# A nanobody against a Halostagnicola 3-hydroxyacyl-CoA dehydrogenase family protein

Target sequence: MQITVLGAGSMGHGIAQVSAMAGHDVVLRDINSEFVEDGLEGIRDNLQGGVDRDKVTETEMADTLARIEGTTDLEAAVEDADLVVEAVPEDMDLKQEVFADVEAAAGEETVIASNTSSL

Starting nanobody: QVQLQESGGGLVQAGGSLRLSCAGSGRSLSKMIVAWFRQAPGKEREFVSSIAGKRWSIVYRDSVKGRFTIARDNAANAVYLQMNSLKPEDTAVYYCAAKETTDPDYYWGQGTQVTVSS

The predicted pose of the binder on its target:
């Protein structure tokens, strides 16, 4: 399954990490390449911590990282996605714009979810 | 199916350097996880380093960090392991292995011997 996570902040990169650890291919997208890089580094740091504590093997870390791809290109990120998870800041205008862009670019069978109830 | 051929092993004095090569054929390595493992006599095979399609995906065994560098050359369909500051405990047969990100099993090369003398 290919899962696209929109938003590379702490929530977004956390979702990406868990999804990749579960064996899914993941695309982590944000509008700024620096935000994407920070998100990917956050995932890497979390996995390294797991390796250091013997909760994750080096091979499991390698497999997980290999399943995650970062990009700033929204259309490329969503066009082949099975699931798109929206994890952008809580701003209704921003969320509405993101959903419109995703709907225009995603396939008909793509499931689109919002992480707006981040209790 | 991918075939893997290691080269670059040999005898080197402690503190020296070697560069191992893993050439792929039959399939492109560019979208695969490619890893180096090593096995010393009487020991279990152990992970050394891996690389996937992105630099941020590089993983090193803790004991080789800062001394070993893994790199990919897609034009040559090859992966390299640059080994610097070699120690006698690095002596082992080094195996190249590759797999798809979703495949549970690696395809293995034949191995190349690295011997580090004091």
């Amino acid at each position: 399954m290919q899962i696209t996570v929109l938003g590379a902040g702490s929530m977004g990169h956390g979702i990406a990490q868990v999804s990749a650890m579960a064996g899914h291919d993941v695309v982590l997208r944000d509008i700024n390449s620096e935000f994407v890089e920070d998100g990917l580094e956050g995932i890497r740091d979390n996995l390294q911590g797991g390796v250091d504590r013997d909760k994750v093997t080096e091979t499991e870390m390698a497999d997980t990282l290999a399943r995650i791809e970062g990009t700033t290109d929204l259309e490329a990120a969503v066009e082949d996605a099975d699931l798109v998870v929206e994890a952008v800041p809580e701003d209704m205008d921003l969320k509405q714009e993101v959903f419109a862009d995703v709907e225009a670019a995603a396939g008909e069978e793509t499931v689109i979810a919002s992480n707006t109830s981040s209790l | 199916q991918v075939q893997l051929q290691e080269s670059g092993g040999g005898l080197v004095q402690a503190g020296g350097s070697l560069r191992l090569s893993c050439a792929g054929s039959g399939r492109s390595l560019s979208k695969m996880i490619v890893a180096w493992f090593r096995q010393a006599p009487g020991k279990e095979r152990e992970f050394v380093s891996s690389i996937a399609g992105k630099r941020w995906s590089i993983v090193y065994r803790d004991s080789v960090k800062g001394r070993f560098t893994i790199a990919r050359d897609n034009a040559a369909n090859a992966v390299y392991l640059q080994m610097n500051s070699l120690k006698p405990e690095d002596t082992a047969v080094y195996y190249c292995a590759a797999k798809e990100t979703t495949d549970p099993d690696y395809y293995w090369g034949q191995g190349t011997q690295v011997t580090v003398s004091s």

The target came from a 3-hydroxyacyl-CoA dehydrogenase family protein of Halostagnicola sp. A-GB9-2 and may be a single domain of it. The site centered on its helix from Glu58 to Arg67, flanked by helical Leu40, Arg44 and Gln48 and by strand residues Asp25, Ile68 and Glu69. Numbering is sequential along each chain, with no antibody scheme. All structures and effects were computed, not measured by experiment.

## 1. T101N/Y106H

The calculation disfavored T101N/Y106H, both in CDR3, relative to the starting design. Thr101 had rested on the target's Ala66 and made a backbone hydrogen bond with Arg67. Asn101 touched both and hydrogen-bonded to Asp25, but lost the backbone bond. His106 gave up tyrosine's faint contact with the target's Thr59 and Asp63, and the binder's Ile33 came away from Asp63.

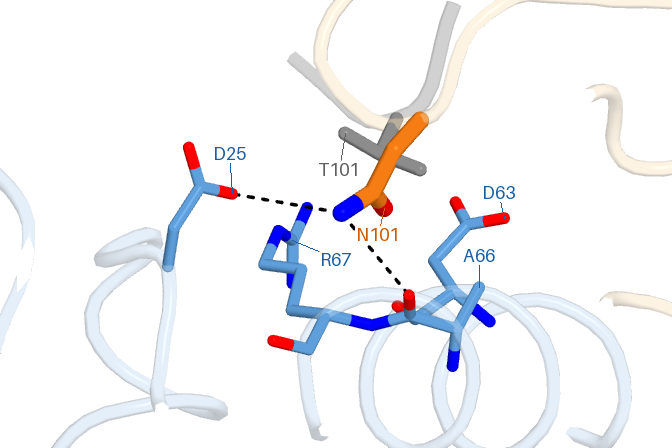
T101N, with the old side chain gray, the new one orange and target residues Asp25, Asp63, Ala66 and Arg67 blue. Only one of the repeated predictions is pictured each time, with dashes for its possible hydrogen bonds; the discussion ignores those that don't recur across predictions.

## 2. S50R/T101G

S50R/T101G was strongly disfavored, and no reliable complex was predicted. Ser50 in CDR2 had only grazed the target's Ala62, where a long, charged arginine may not fit. Glycine also removed the side chain that lay on Ala66, so either change could have contributed.

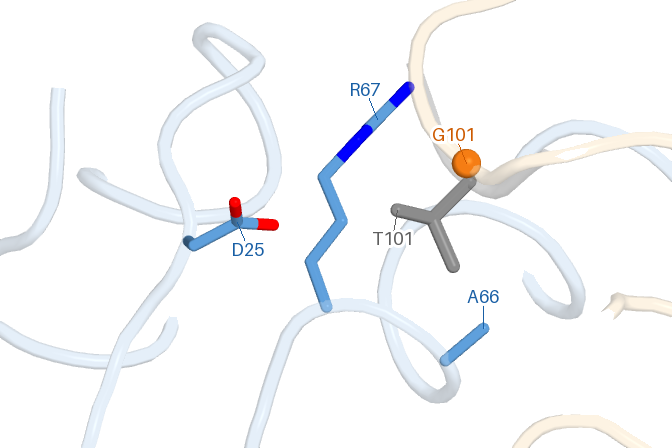
T101G laid onto the earlier pose, beside target Asp25, Ala66 and Arg67.

## 3. T101A

T101A made essentially no difference to the calculation, and the starting design was kept. Alanine preserved both the packing on the target's Ala66 and the backbone bond with Arg67, suggesting that threonine's hydroxyl and extra methyl were dispensable.

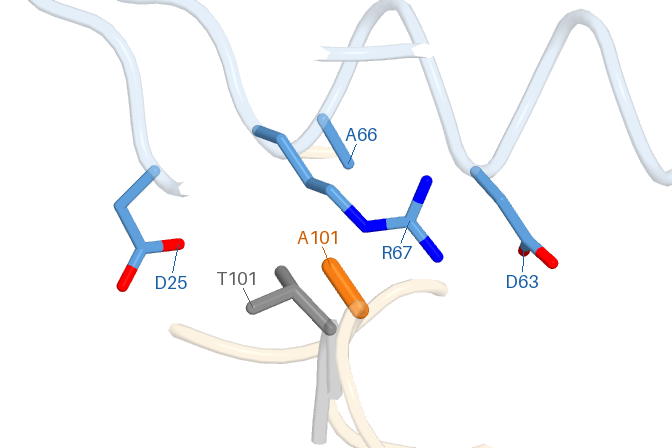
T101A near target Asp25, Asp63, Ala66 and Arg67.

## 4. S50Y/Y106N

The calculation heavily disfavored S50Y/Y106N. Both original residues had lain at the margin of contact, Ser50 by the target's Ala62 and Tyr106 by Thr59 and Asp63. The variant had no dependable placement, perhaps because a ring at position 50 crowded the helix.

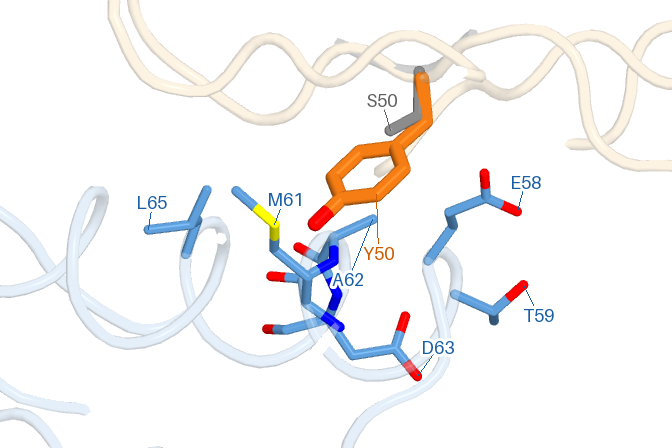
S50Y laid onto the earlier pose, against target residues including Met61, Ala62 and Asp63.

## 5. I33L/E100L

I33L/E100L was favored and became the best design so far. In CDR1, Leu33 kept isoleucine's contacts with the target's Asp63 and Ala66 and also reached Ala62, a good nonpolar partner. Neither residue at position 100 touched the target consistently, though losing a negative charge near an acidic helix may have helped. The binder's Thr101 gained packing on Arg67, while its Lys99 came near that like charge. The two changes could not be credited separately.

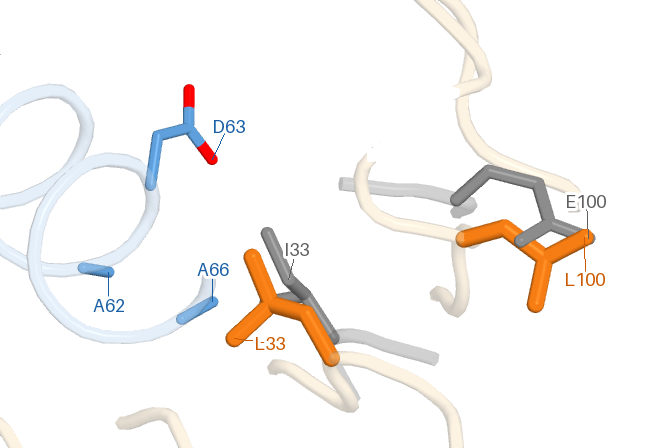
I33L/E100L with target Ala62, Asp63 and Ala66.

## 6. L33D

On this new background, L33D was strongly disfavored. Leucine had covered the target's Ala62, Asp63 and Ala66, whereas aspartate yielded no credible complex. A carboxylate here would probably be shielded from water by the alanines and repelled by Asp63.

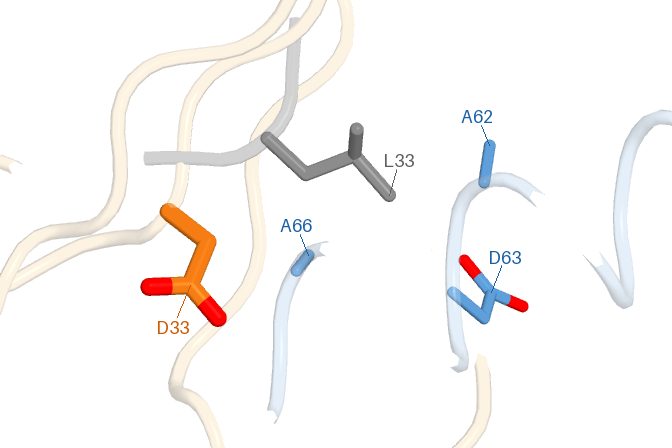
L33D facing target Ala62, Asp63 and Ala66.

## 7. W56L/V59K

The CDR2 pair W56L/V59K was disfavored by a wide margin and could not be placed with confidence. Trp56 had spanned the target's Leu40, Leu65 and Ile68, with a backbone hydrogen bond to Arg44, and Val59 had lain on Met61 and Ala62. Shrinking one residue and charging the other plausibly disrupted both hydrophobic patches.

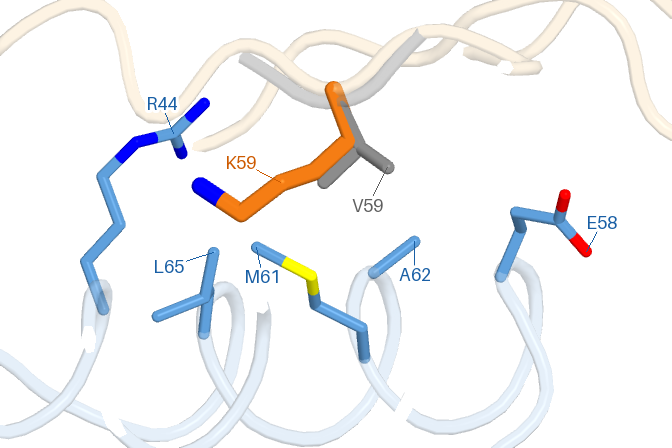
V59K laid onto the earlier pose, near target residues including Glu58, Met61 and Ala62.

## 8. S50Y/Y106N

Applied to the I33L/E100L design, S50Y/Y106N was again heavily disfavored. The light contacts of Ser50 with the target's Ala62, and of Tyr106 with Thr59 and Asp63, once more gave way to an uncertain arrangement. The new background did not rescue the pair.

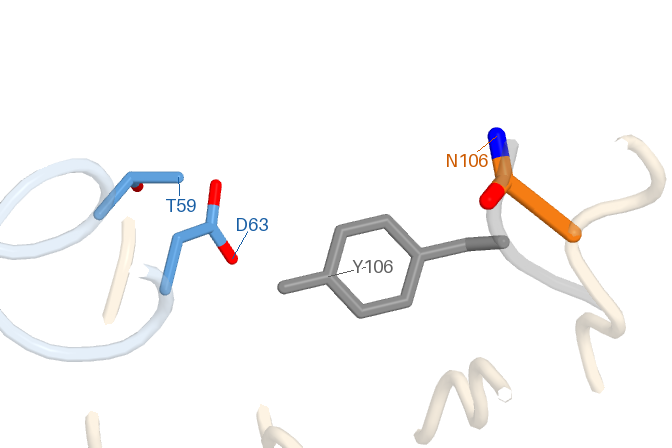
Y106N laid onto the earlier pose, beside target Thr59 and Asp63.

## 9. G53K/T101A

The calculation favored G53K/T101A, which was carried forward alongside I33L/E100L. Gly53 in CDR2 had made no lasting contact, but lysine reached the target's Glu69 and formed a salt bridge. Ala101 stayed on Ala66 and Arg67, exchanging the hydrogen bond that threonine made to Asp25 in this background for a backbone bond with Arg67. Since T101A alone had been neutral, the lysine was the likelier source of the gain, although that test used a different background.

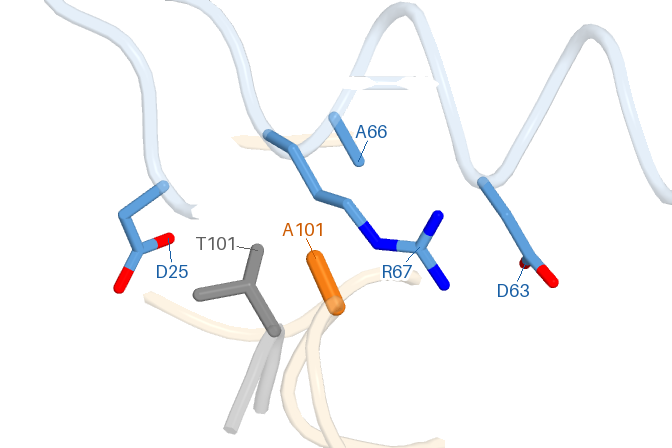
T101A with target Asp25, Asp63, Ala66 and Arg67.

## 10. W56V/Y106H

W56V/Y106H was strongly disfavored against the best design so far, with no trustworthy binding geometry. Valine is probably too small to cover the target's Leu40, Leu65 and Ile68 as the indole had. The peripheral Tyr106 changed too, so the loss could not be assigned to position 56 alone.

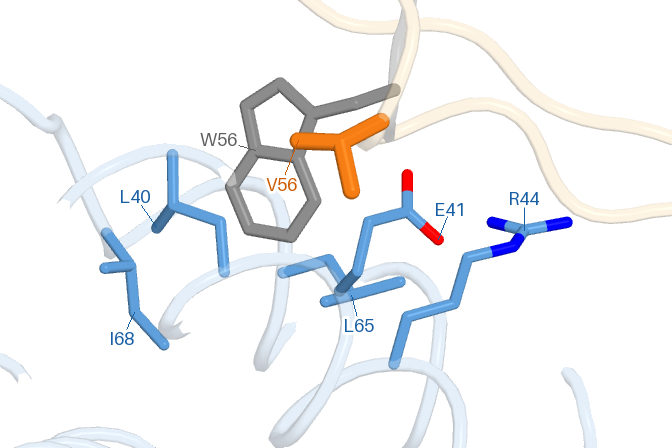
W56V by target residues including Leu40, Arg44, Leu65 and Ile68.

## 11. A52Y/K53R

The calculation sharply disfavored A52Y/K53R. Locally the contacts persisted: Tyr52 sat on the target's Ala66 as alanine had, and Arg53 kept the salt bridge with Glu69. However, the binder's Ala101 lost both its packing and its backbone bond with Arg67. The bulky ring may have displaced CDR3 from the helix.

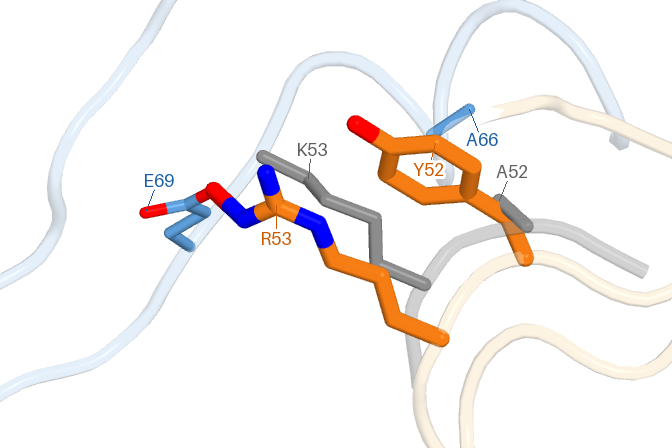
A52Y/K53R with target Ala66 and Glu69.

## 12. A101V/T102V

A101V/T102V was disfavored. Val101 still touched the target's Ala66 and Arg67, but the backbone bond disappeared. Thr102 had brushed Gly23, Asp25 and Arg67, while Val102 only skimmed Asp25. The added nonpolar surface apparently did not make up for the lost bond.

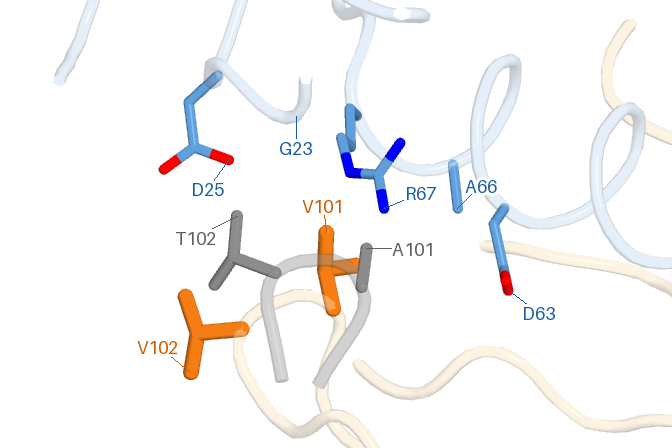
A101V/T102V near target Gly23, Asp25, Asp63, Ala66 and Arg67.

## 13. A101W

A101W on its own was strongly disfavored by the calculation. Tryptophan added packing on the target's Asp25 to that on Ala66 and Arg67, yet it too forfeited the backbone bond. Close approach of the loop seemed to matter more here than a larger contact surface.

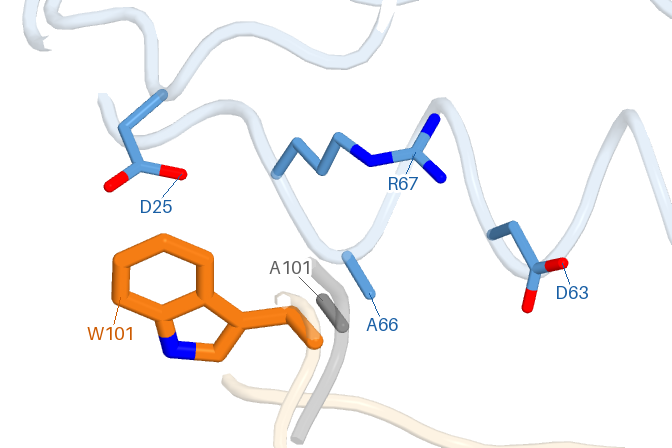
A101W against target Asp25, Asp63, Ala66 and Arg67.

## 14. L33D/K99Q

The calculation heavily disfavored L33D/K99Q and settled on no reliable complex. Besides removing leucine from the helix face, the pair took away the charge that let the binder's Lys99 form a salt bridge with the target's Asp63. L33D had been as damaging alone, so the cost of K99Q remained unknown.

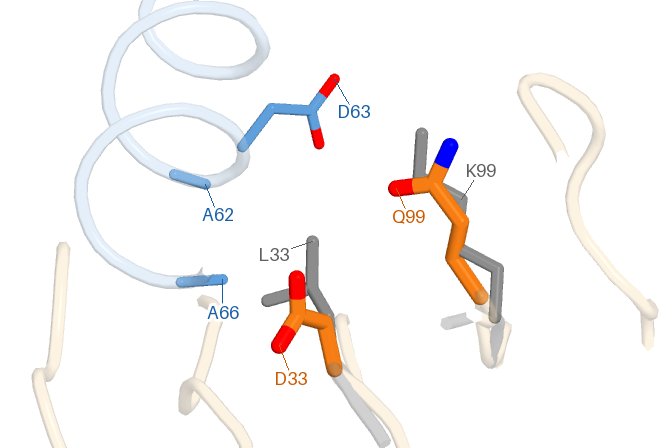
L33D/K99Q laid onto the earlier pose, with target Ala62, Asp63 and Ala66.

## 15. S50H

S50H was disfavored by a large margin, leaving the nanobody's placement unresolved. This change isolated position 50. Although serine had scarcely reached the target's Ala62, the space beside it apparently could not take an imidazole ring.

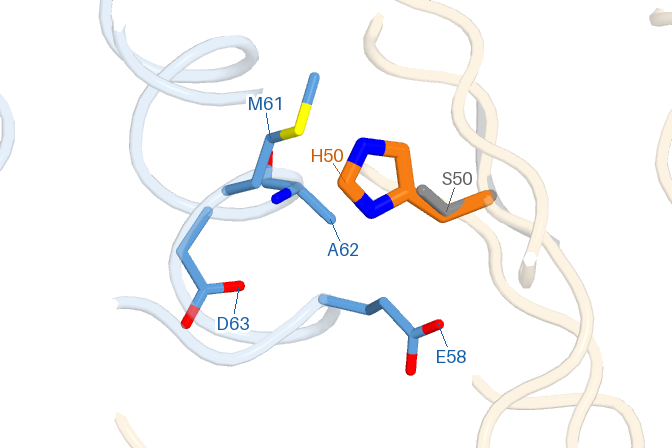
S50H laid onto the earlier pose, near target Glu58, Met61, Ala62 and Asp63.

## 16. S50E/K53Y

S50E/K53Y was strongly disfavored and gave no convincing complex. Glutamate brought bulk and negative charge toward the target's acidic helix near Ala62, and tyrosine could not replace lysine's salt bridge with Glu69. The result fitted a size limit at position 50, though either change may have hurt.

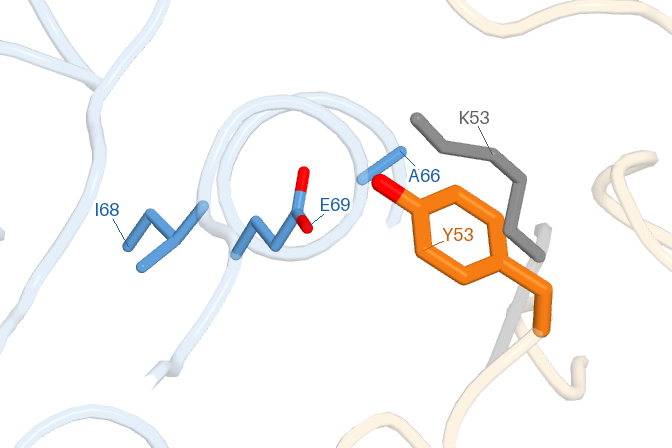
K53Y beside target Ala66, Ile68 and Glu69.

## 17. K53R/I58L

The calculation disfavored K53R/I58L. The binder's Leu58 retained isoleucine's backbone bond with the target's Arg44, but Arg53 made only glancing contact with Glu69. The missing salt bridge was a plausible cause. Arginine had formed that bridge in design 11, so it appeared capable of the interaction but less consistent than lysine.

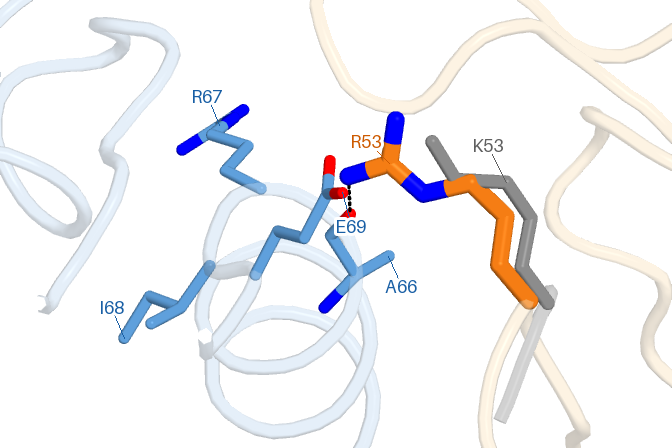
K53R near target Ala66, Arg67, Ile68 and Glu69.

## 18. A52G

A52G was favored by the calculation and was kept. Without its methyl group, position 52 hardly touched the target's Ala66, and the binder's Leu33 lost contact with Ala62. Meanwhile, framework Arg61 gained a salt bridge with the target's Glu58. Glycine may have let the nanobody settle differently on the helix, as the local contacts alone did not explain the gain.

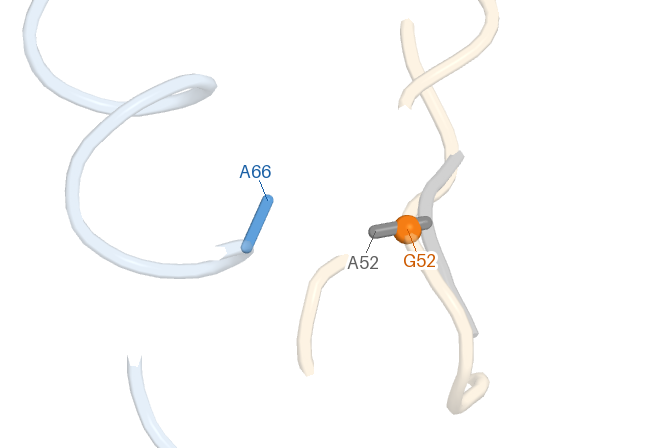
A52G beside target Ala66.

## The resulting nanobody

Design 18 was the overall best, carrying I33L/A52G/G53K/E100L/T101A. The calculation strongly favored it over the starting design and predicted its interface with confidence.

Final sequence: QVQLQESGGGLVQAGGSLRLSCAGSGRSLSKMLVAWFRQAPGKEREFVSSIGKKRWSIVYRDSVKGRFTIARDNAANAVYLQMNSLKPEDTAVYYCAAKLATDPDYYWGQGTQVTVSS

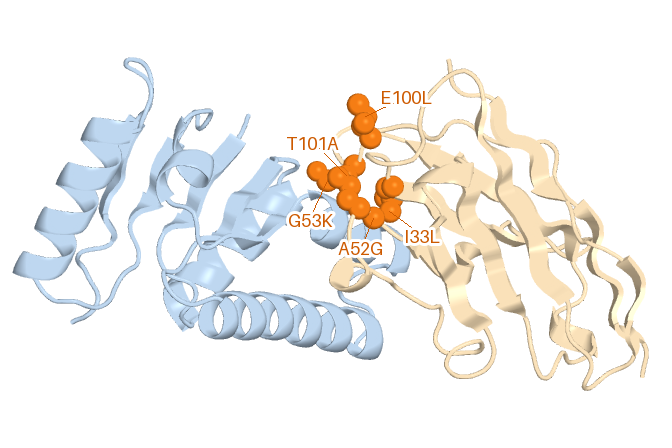
The final complex, with the target pale blue, the nanobody pale orange and side chains that differ from the start as orange spheres.

## What the predictions favored

The predictions favored nonpolar cover of the target's hydrophobic surface: binder Trp56 on Leu40, Leu65 and Ile68, Val59 on Met61 and Ala62, and Leu33 on Ala66 and Asp63. Framework Phe47 added packing on the target's Glu58 and Ala62. Around this core, positive binder side chains met target acids, with Lys53 at Glu69, Arg61 at Glu58 and Lys99 at Asp63. Backbone bonds joined binder positions 56 and 58 to Arg44, and position 101 to Arg67.

Small side chains suited the binder positions close to the helix: serine at 50, glycine at 52, and alanine or threonine at 101. The predictions argued against enlarging these residues or placing an acid at 33. Designs that shrank Trp56, put a charge at 59 or replaced Lys53 were also disfavored, though each carried a second change.